A nanobody against phosphoribosyl-ATP pyrophosphatase

The surface covered by the nanobody had two parts: an arginine-rich strand with its adjoining loops near the target's N-terminus, and a helical face that mixed charged side chains with aromatic and aliphatic ones. The target was phosphoribosyl-ATP pyrophosphatase from Gammaproteobacteria. All structures and changes in binding described here were computed, not measured.

Target sequence: MPGGRRAAVRQRRRLRPRDGLELQPEGTRRGGGDRVSNEGNGASADFLLELEAVIRSRAEAAPQESYTARLLGEGIQRVAQKFGEESVELALAAAAGDPRAVRAEAADVLYHLLVLLEGAGVSLAEVLEELRSRR

Starting nanobody: DVQLVESGGGLVQPGGSLRLSCAASGDTFSKYEMGWYRQAPGKQRELVATISPRGSTFYADSVKGRFTISRDNAKNTVYLQMNSLRPEDTAVYYCNALRFLGALESDDYWGQGTLVTVSS

Structure prediction before any mutation:
């Protein structure tokens, strides 16, 4: 045991820009018989769809290269517990009346919800359709 | 930056106990999920246990009821108490510190490992 001390290997990971993030708005013009015009697209809900695509792409990476791949590879029970942990943090932040913490924890909850859906084979679109059908 | 140093491994008879320690230095320890993983010869590294910053724990089915993970944020240390050890627990045990930063980024640090051998 008292062999030489060994330092931990530090790793920090980055994704390349084309790993499913599409942030380029389309600015064009046409009008005409086709009603569609290219207006700027800054809706926050569209970002959740982009994030789902990033998660799906990262699920294919090696676990040592991606938090998402590692979490999914450790199994659905692990993913579910991680989601529950973040949800508790959000609830505690809300109960403490800390809006900055609520914002941060809610972002973590949203991310981990999308990871859970990927692991369960359920798309965000299916969840939204479920909500829409209950209106 | 986080550096991790494991200790406490060794040779033990079946049914015995060991306590592993992992001392962390560098960045703020309390922000990290800490974990123990193990790798037996010829096998892939597998999750053993994790403990969140707030103390929530997760255990692999193979160790539930026998192993206990704990953390002491004041000492920047995570522990794995291993009881009722079996020969199949023989492996190199690695400490891990993990912090989710976003879809594109996480902090992920590993120690060099400590050998646990369970043999009569």
């Amino acid at each position: 045991m008292p062999g030489g001390r060994r330092a931990a290997v530090r790793q920090r990971r980055r994704l390349r820009p084309r790993d499913g993030l599409e942030l380029q708005p389309e600015g064009t013009r046409r009008g005409g018989g086709d009603r569609v015009s290219n207006e700027g697209n800054g809706a926050s809900a569209d970002f959740l769809l982009e994030l789902e695509a990033v998660i799906r792409s990262r699920a294919e990476a090696a676990p040592q290269e991606s938090y998402t791949a590692r979490l999914l590879g450790e199994g659905i029970q692990r993913v579910a517990q991680k989601f529950g942990e973040e949800s508790v943090e959000l609830a505690l932040a809300a109960a403490a009346g800390d809006p900055r913490a609520v914002r941060a924890e809610a972002a973590d909850v949203l991310y981990h919800l999308l990871v859970l859906l990927e692991g369960a084979g359920v798309s965000l679109a299916e969840v939204l359709e479920e909500l829409r059908s209950r209106r | 930056d986080v550096q991790l140093v494991e200790s406490g491994g060794g040779l033990v008879q079946p049914g015995g106990s060991l306590r592993l320690s992992c001392a962390a230095s560098g960045d703020t320890f309390s922000k990290y999920e800490m974990g123990w993983y193990r790798q037996a010869p010829g096998k892939q590294r597998e999750l053993v246990a994790t403990i969140s910053p707030r103390g929530s724990t997760f255990y692999a089915d193979s160790v539930k009821g026998r192993f206990t993970i704990s953390r002491d944020n004041a000492k920047n240390t995570v522990y794995l108490q291993m009881n009722s050890l079996r020969p199949e627990d023989t492996a190199v045990y690695y400490c891990n510190a993990l912090r989710f930063l976003g879809a594109l980024e996480s902090d992920d640090y590993w120690g060099q490992g400590t050998l646990v051998t369970v043999s009569s």

In the starting model, the binder's CDR1 and CDR2 lay against the helices, while CDR3 reached both helices and strand, helped by several framework residues. Each variant was compared with the parent sequence, meaning the best design up to that point. Residues are numbered sequentially along each chain, not by an antibody scheme.

Next to the parent sequence, the Asn96Gly variant was predicted to bind far worse. Asn96, at the base of CDR3, had formed a hydrogen bond with target Arg70, whereas glycine made no lasting contact. The binder shifted, and its Asp107 lost a salt bridge to target Arg12. The missing bond and a more flexible backbone may both have unsettled the loop.

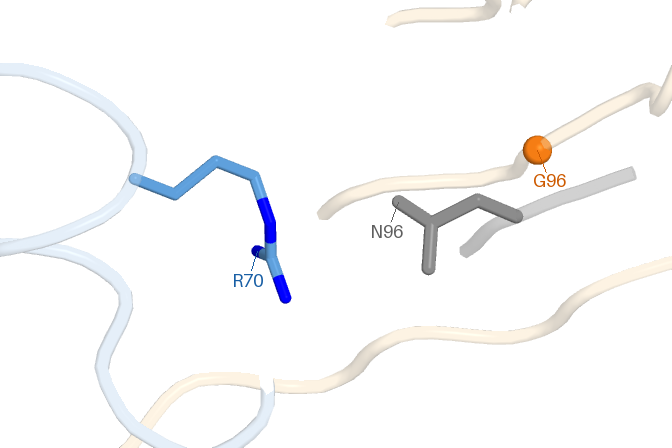
Asn96Gly beside target Arg70, with the old side chain in gray, the new residue in orange and the target in blue. These views use one predicted model apiece and draw its polar contacts as dashes; a bond that most other predictions lack is treated as absent in the text.

What Arg54Asn did, in CDR2, was reduce predicted binding. The arginine had rested against target Glu89 and Leu92 and formed a salt bridge with the glutamate. Asparagine offered only a hydrogen bond to Glu89, the binder moved, and its Ser56 lost a hydrogen bond to target Gln81. Both length and positive charge probably mattered here.

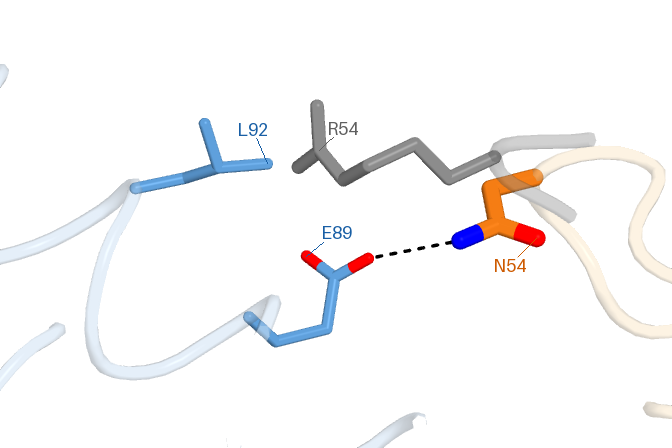
Arg54Asn with target Glu89 and Leu92.

For Asp107Leu in CDR3, the prediction was binding about level with the parent sequence, which was retained. A salt bridge to target Arg12 gave way to glancing contact with target Arg10 and Gln11, while binder Tyr109 gained contact with target Ala8. In this background, the salt bridge seemed dispensable or its loss was offset.

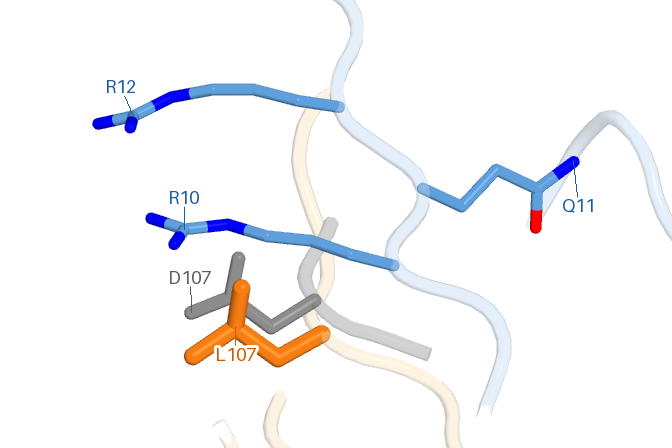
Asp107Leu with target Arg10, Gln11 and Arg12.

Compared with the parent sequence, the Ala103Pro variant bound better in the model. Alanine at this CDR3 position had touched target Tyr111. Proline kept that contact, added target Leu51, and made a backbone hydrogen bond to target Arg58. Its ring restricts the backbone and may have held the loop in a shape suited to these helices. The mutation was carried forward.

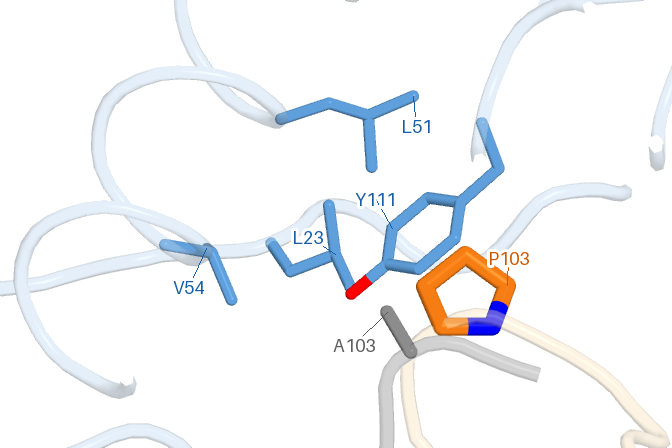
Ala103Pro with target Leu23, Leu51, Val54 and Tyr111.

The effect of Leu98Asp in CDR3 was to lower computed binding. Leucine had lain against target Tyr67 and Arg70. Aspartate still touched the tyrosine and formed a salt bridge with the arginine, but binder Asp108 lost a backbone hydrogen bond to target Gln11. The new ion pair perhaps failed to repay the cost of stripping water from a carboxylate.

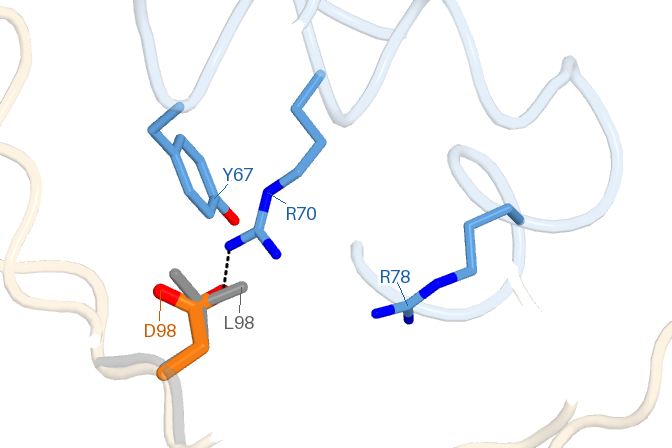
Leu98Asp with target Tyr67, Arg70 and Arg78.

With Leu104Ile in CDR3, predicted binding was essentially unchanged, and leucine stayed. Leucine had contacted target Leu15 and Pro17, with a hydrogen bond between its backbone and that of Leu15. Isoleucine leaned on target Arg14 instead, and binder Asp108 lost its backbone bond to target Gln11. The contacts did not explain why these losses cost so little.

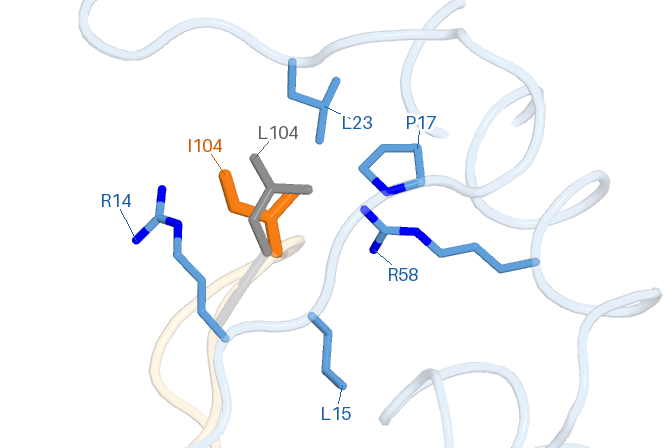
Leu104Ile with target Arg14, Leu15 and Pro17.

Relative to the parent sequence, the Pro103Leu variant was expected to bind worse. Leucine preserved the contacts with target Leu51 and Tyr111 but not the backbone hydrogen bond to target Arg58. The binder shifted, and its Leu104 lost the backbone bond to target Leu15. This suggested that proline supplied loop geometry as well as nonpolar surface.

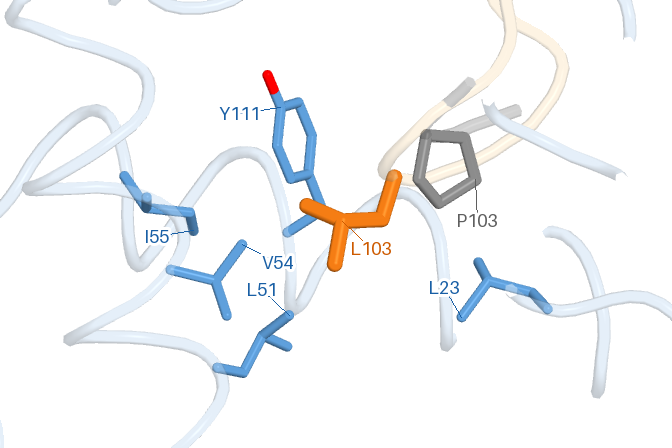
Pro103Leu with target Leu51, Val54, Ile55 and Tyr111.

What Ser106Asp did was boost predicted binding. This CDR3 serine had simply touched target Tyr67. Aspartate kept that contact, hydrogen-bonded to the tyrosine's backbone, and engaged target Arg13 through both a salt bridge and a backbone-to-backbone hydrogen bond. Binder Leu101 and Glu105 also settled against target Arg12. The carboxylate appeared to tie the loop to both parts of the site, and this variant became the parent sequence.

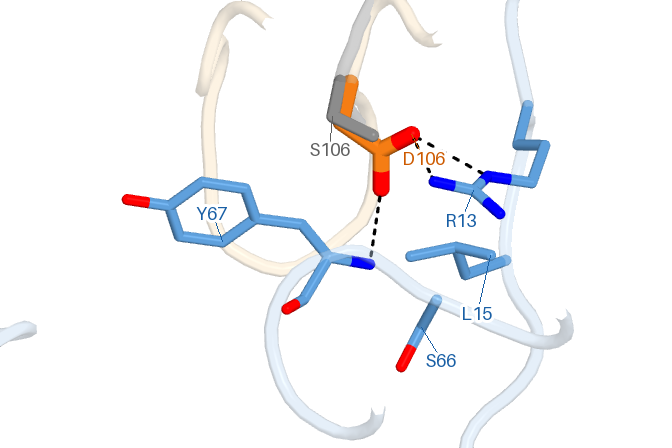
Ser106Asp with target Arg13, Leu15, Ser66 and Tyr67.

For Ser52Ala in CDR2, computed binding stayed about the same, and the mutation was not kept. Serine and alanine each only grazed target Glu85, so the hydroxyl probably contributed little.

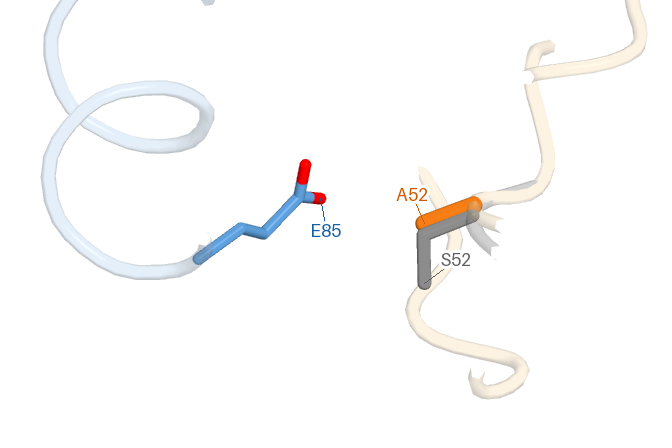
Ser52Ala with target Glu85.

Beside the parent sequence, the Phe58Trp variant was predicted to bind far worse. The CDR2 phenylalanine had lain across target Gln77, Arg78 and Gln81. Tryptophan no longer touched Gln77, and binder Phe100 lost contact with target Asp108. The larger ring may have fitted the helix poorly, although these modest changes did not fully explain so large a drop.

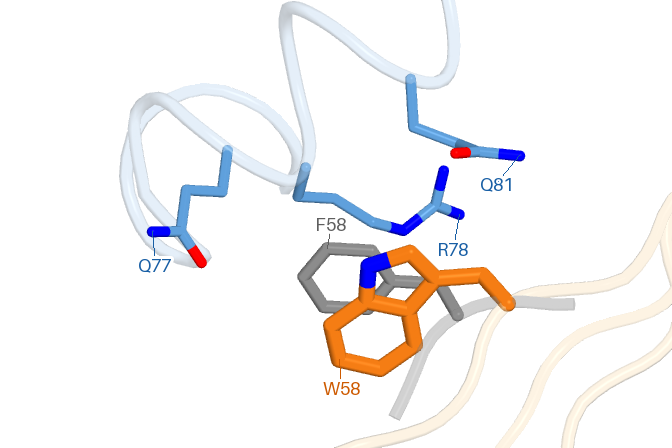
Phe58Trp with target Gln77, Arg78 and Gln81.

The effect of Pro103Leu, now in the parent sequence containing Asp106, was to reduce predicted binding sharply. Leucine touched target Phe47 and Leu51 but gave up target Tyr111 and the hydrogen bond to target Arg58. The binder moved, and although its Gly102 picked up a backbone bond to that arginine, its Leu104 again lost the bond to target Leu15. Both backgrounds thus pointed to a structural role for proline.

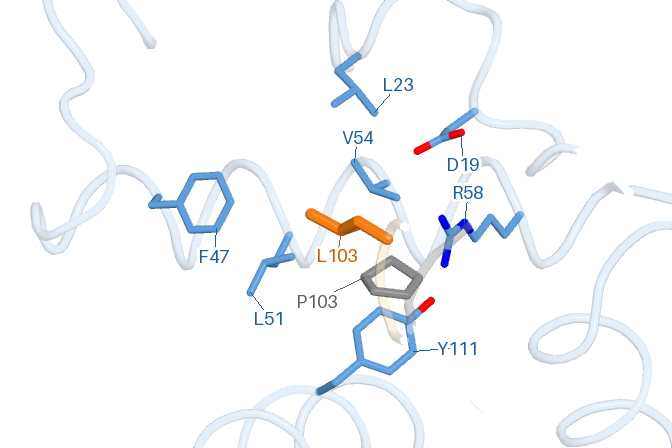
Pro103Leu with target Phe47, Leu51, Arg58 and Tyr111.

For Leu104Gly, the prediction was weaker binding than the parent sequence. Leucine had been in contact with target Leu15 and Leu23, whereas glycine only brushed target Arg14 and Leu15. Backbone hydrogen bonds to the target disappeared at binder positions 103, 104 and 106. Since isoleucine had been tolerated, nonpolar bulk here probably helped to seat the surrounding loop.

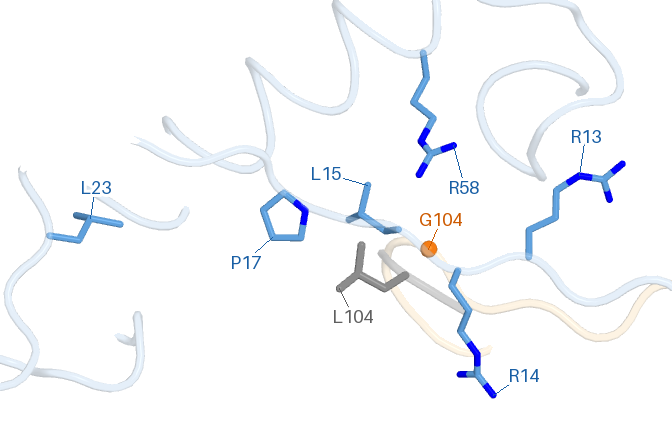
Leu104Gly with target Arg13, Arg14, Leu15, Leu23 and Arg58.

Against the parent sequence, the Leu104Trp variant was modelled as binding better. Tryptophan retained the contact and backbone hydrogen bond with target Leu15, and exchanged target Leu23 for Phe47 and Leu51. Its broad ring presumably covered this hydrophobic patch more fully than leucine, isoleucine or glycine could. The mutation was carried forward.

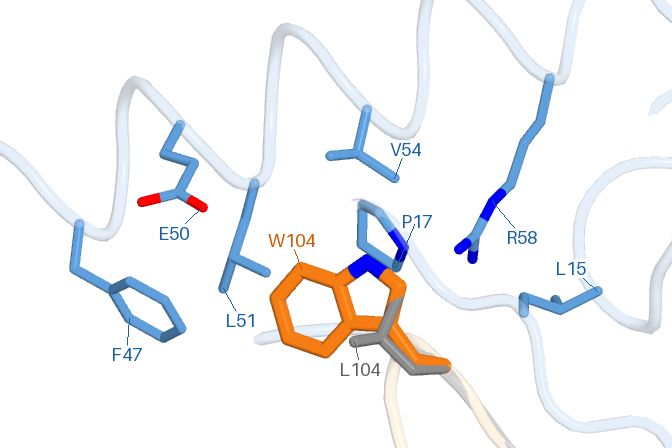
Leu104Trp with target Leu15, Pro17, Phe47 and Leu51.

What Tyr109Ser did, at the end of CDR3, was weaken predicted binding. Tyrosine had rested on target Arg10 and Gln11, and serine found no stable partner. Binder Asp106 also lost its salt bridge to target Arg13, and binder Glu105 its packing against target Arg14. The ring may have helped keep this acidic stretch aligned with the strand.

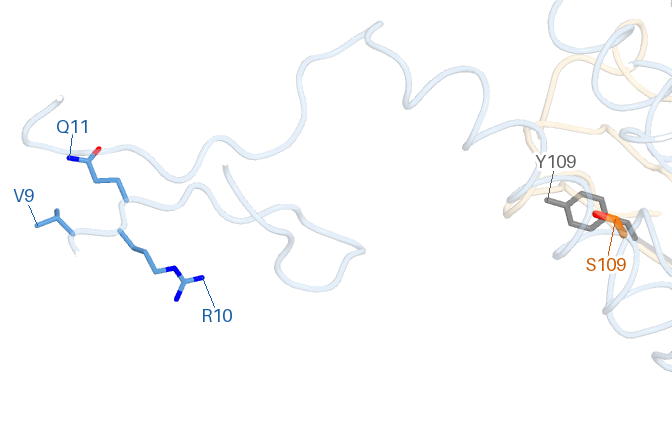
Tyr109Ser with target Val9, Arg10 and Gln11.

With Asp107Asn, computed binding fell far below that of the parent sequence. The neutral amide lost the salt bridge to target Arg12 and scarcely reached target Tyr67, while binder Asn96 lost its hydrogen bond to target Arg70. Charge alone could not explain this, because leucine had earlier removed the same salt bridge without evident penalty. The remodelled loop may have depended more on Asp107, or asparagine may have disturbed it in a way leucine did not.

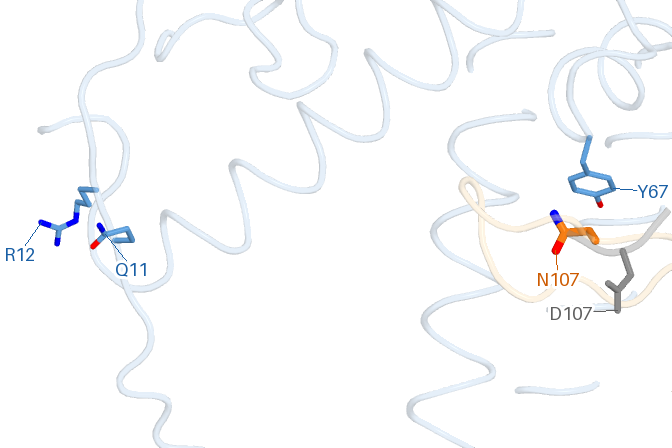
Asp107Asn with target Gln11, Arg12 and Tyr67.

Next to the parent sequence, the Ser52Asn variant was predicted to bind about equally well, and it was not kept. Asparagine hydrogen-bonded to target Glu85, which serine had hardly reached, but binder Ser56 lost its packing against the same glutamate. One contact seemed to have been traded for another.

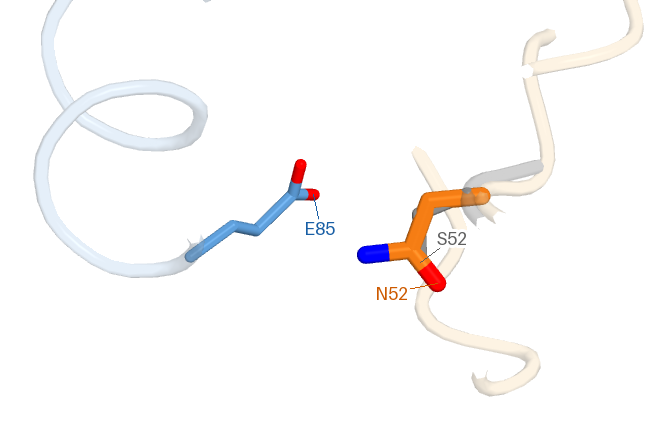
Ser52Asn with target Glu85.

The best design overall was Ala103Pro/Leu104Trp/Ser106Asp. It was predicted to bind far better than the starting nanobody, and its interface was modelled with confidence.

Final nanobody: DVQLVESGGGLVQPGGSLRLSCAASGDTFSKYEMGWYRQAPGKQRELVATISPRGSTFYADSVKGRFTISRDNAKNTVYLQMNSLRPEDTAVYYCNALRFLGPWEDDDYWGQGTLVTVSS

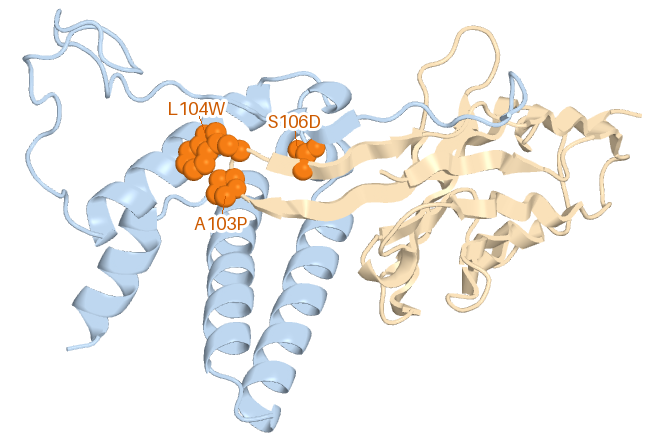
The final complex, with the target in pale blue, the binder in pale orange and the side chains that differ from the start as orange spheres.

Taken together, the predictions favored a CDR3 that matched both parts of the target. Toward the hydrophobic patch of target Leu15, Phe47, Leu51 and Tyr111, that meant proline at binder position 103 and a large nonpolar side chain at 104, with tryptophan the best of those tried. Along the arginine-rich strand, it meant aspartate at 106, tyrosine at 109 and, in the final loop, aspartate at 107. On the helices, they favored keeping the binder's hydrogen-bonding Asn96, nonpolar Leu98, positively charged Arg54 and aromatic Phe58. Binder Glu33, Tyr37, Phe100, Glu105, Asp108 and Trp110 also made contacts but were not varied, while position 52 accepted both alanine and asparagine.

The changes to avoid, by these predictions, were glycine at 96 or 104, leucine at 103, a shorter neutral residue at 54, tryptophan at 58, aspartate at 98, asparagine at 107 and serine at 109. Tryptophan and aspartate each raised predicted binding at one position and lowered it at another, so the value of added bulk or charge depended on where it sat.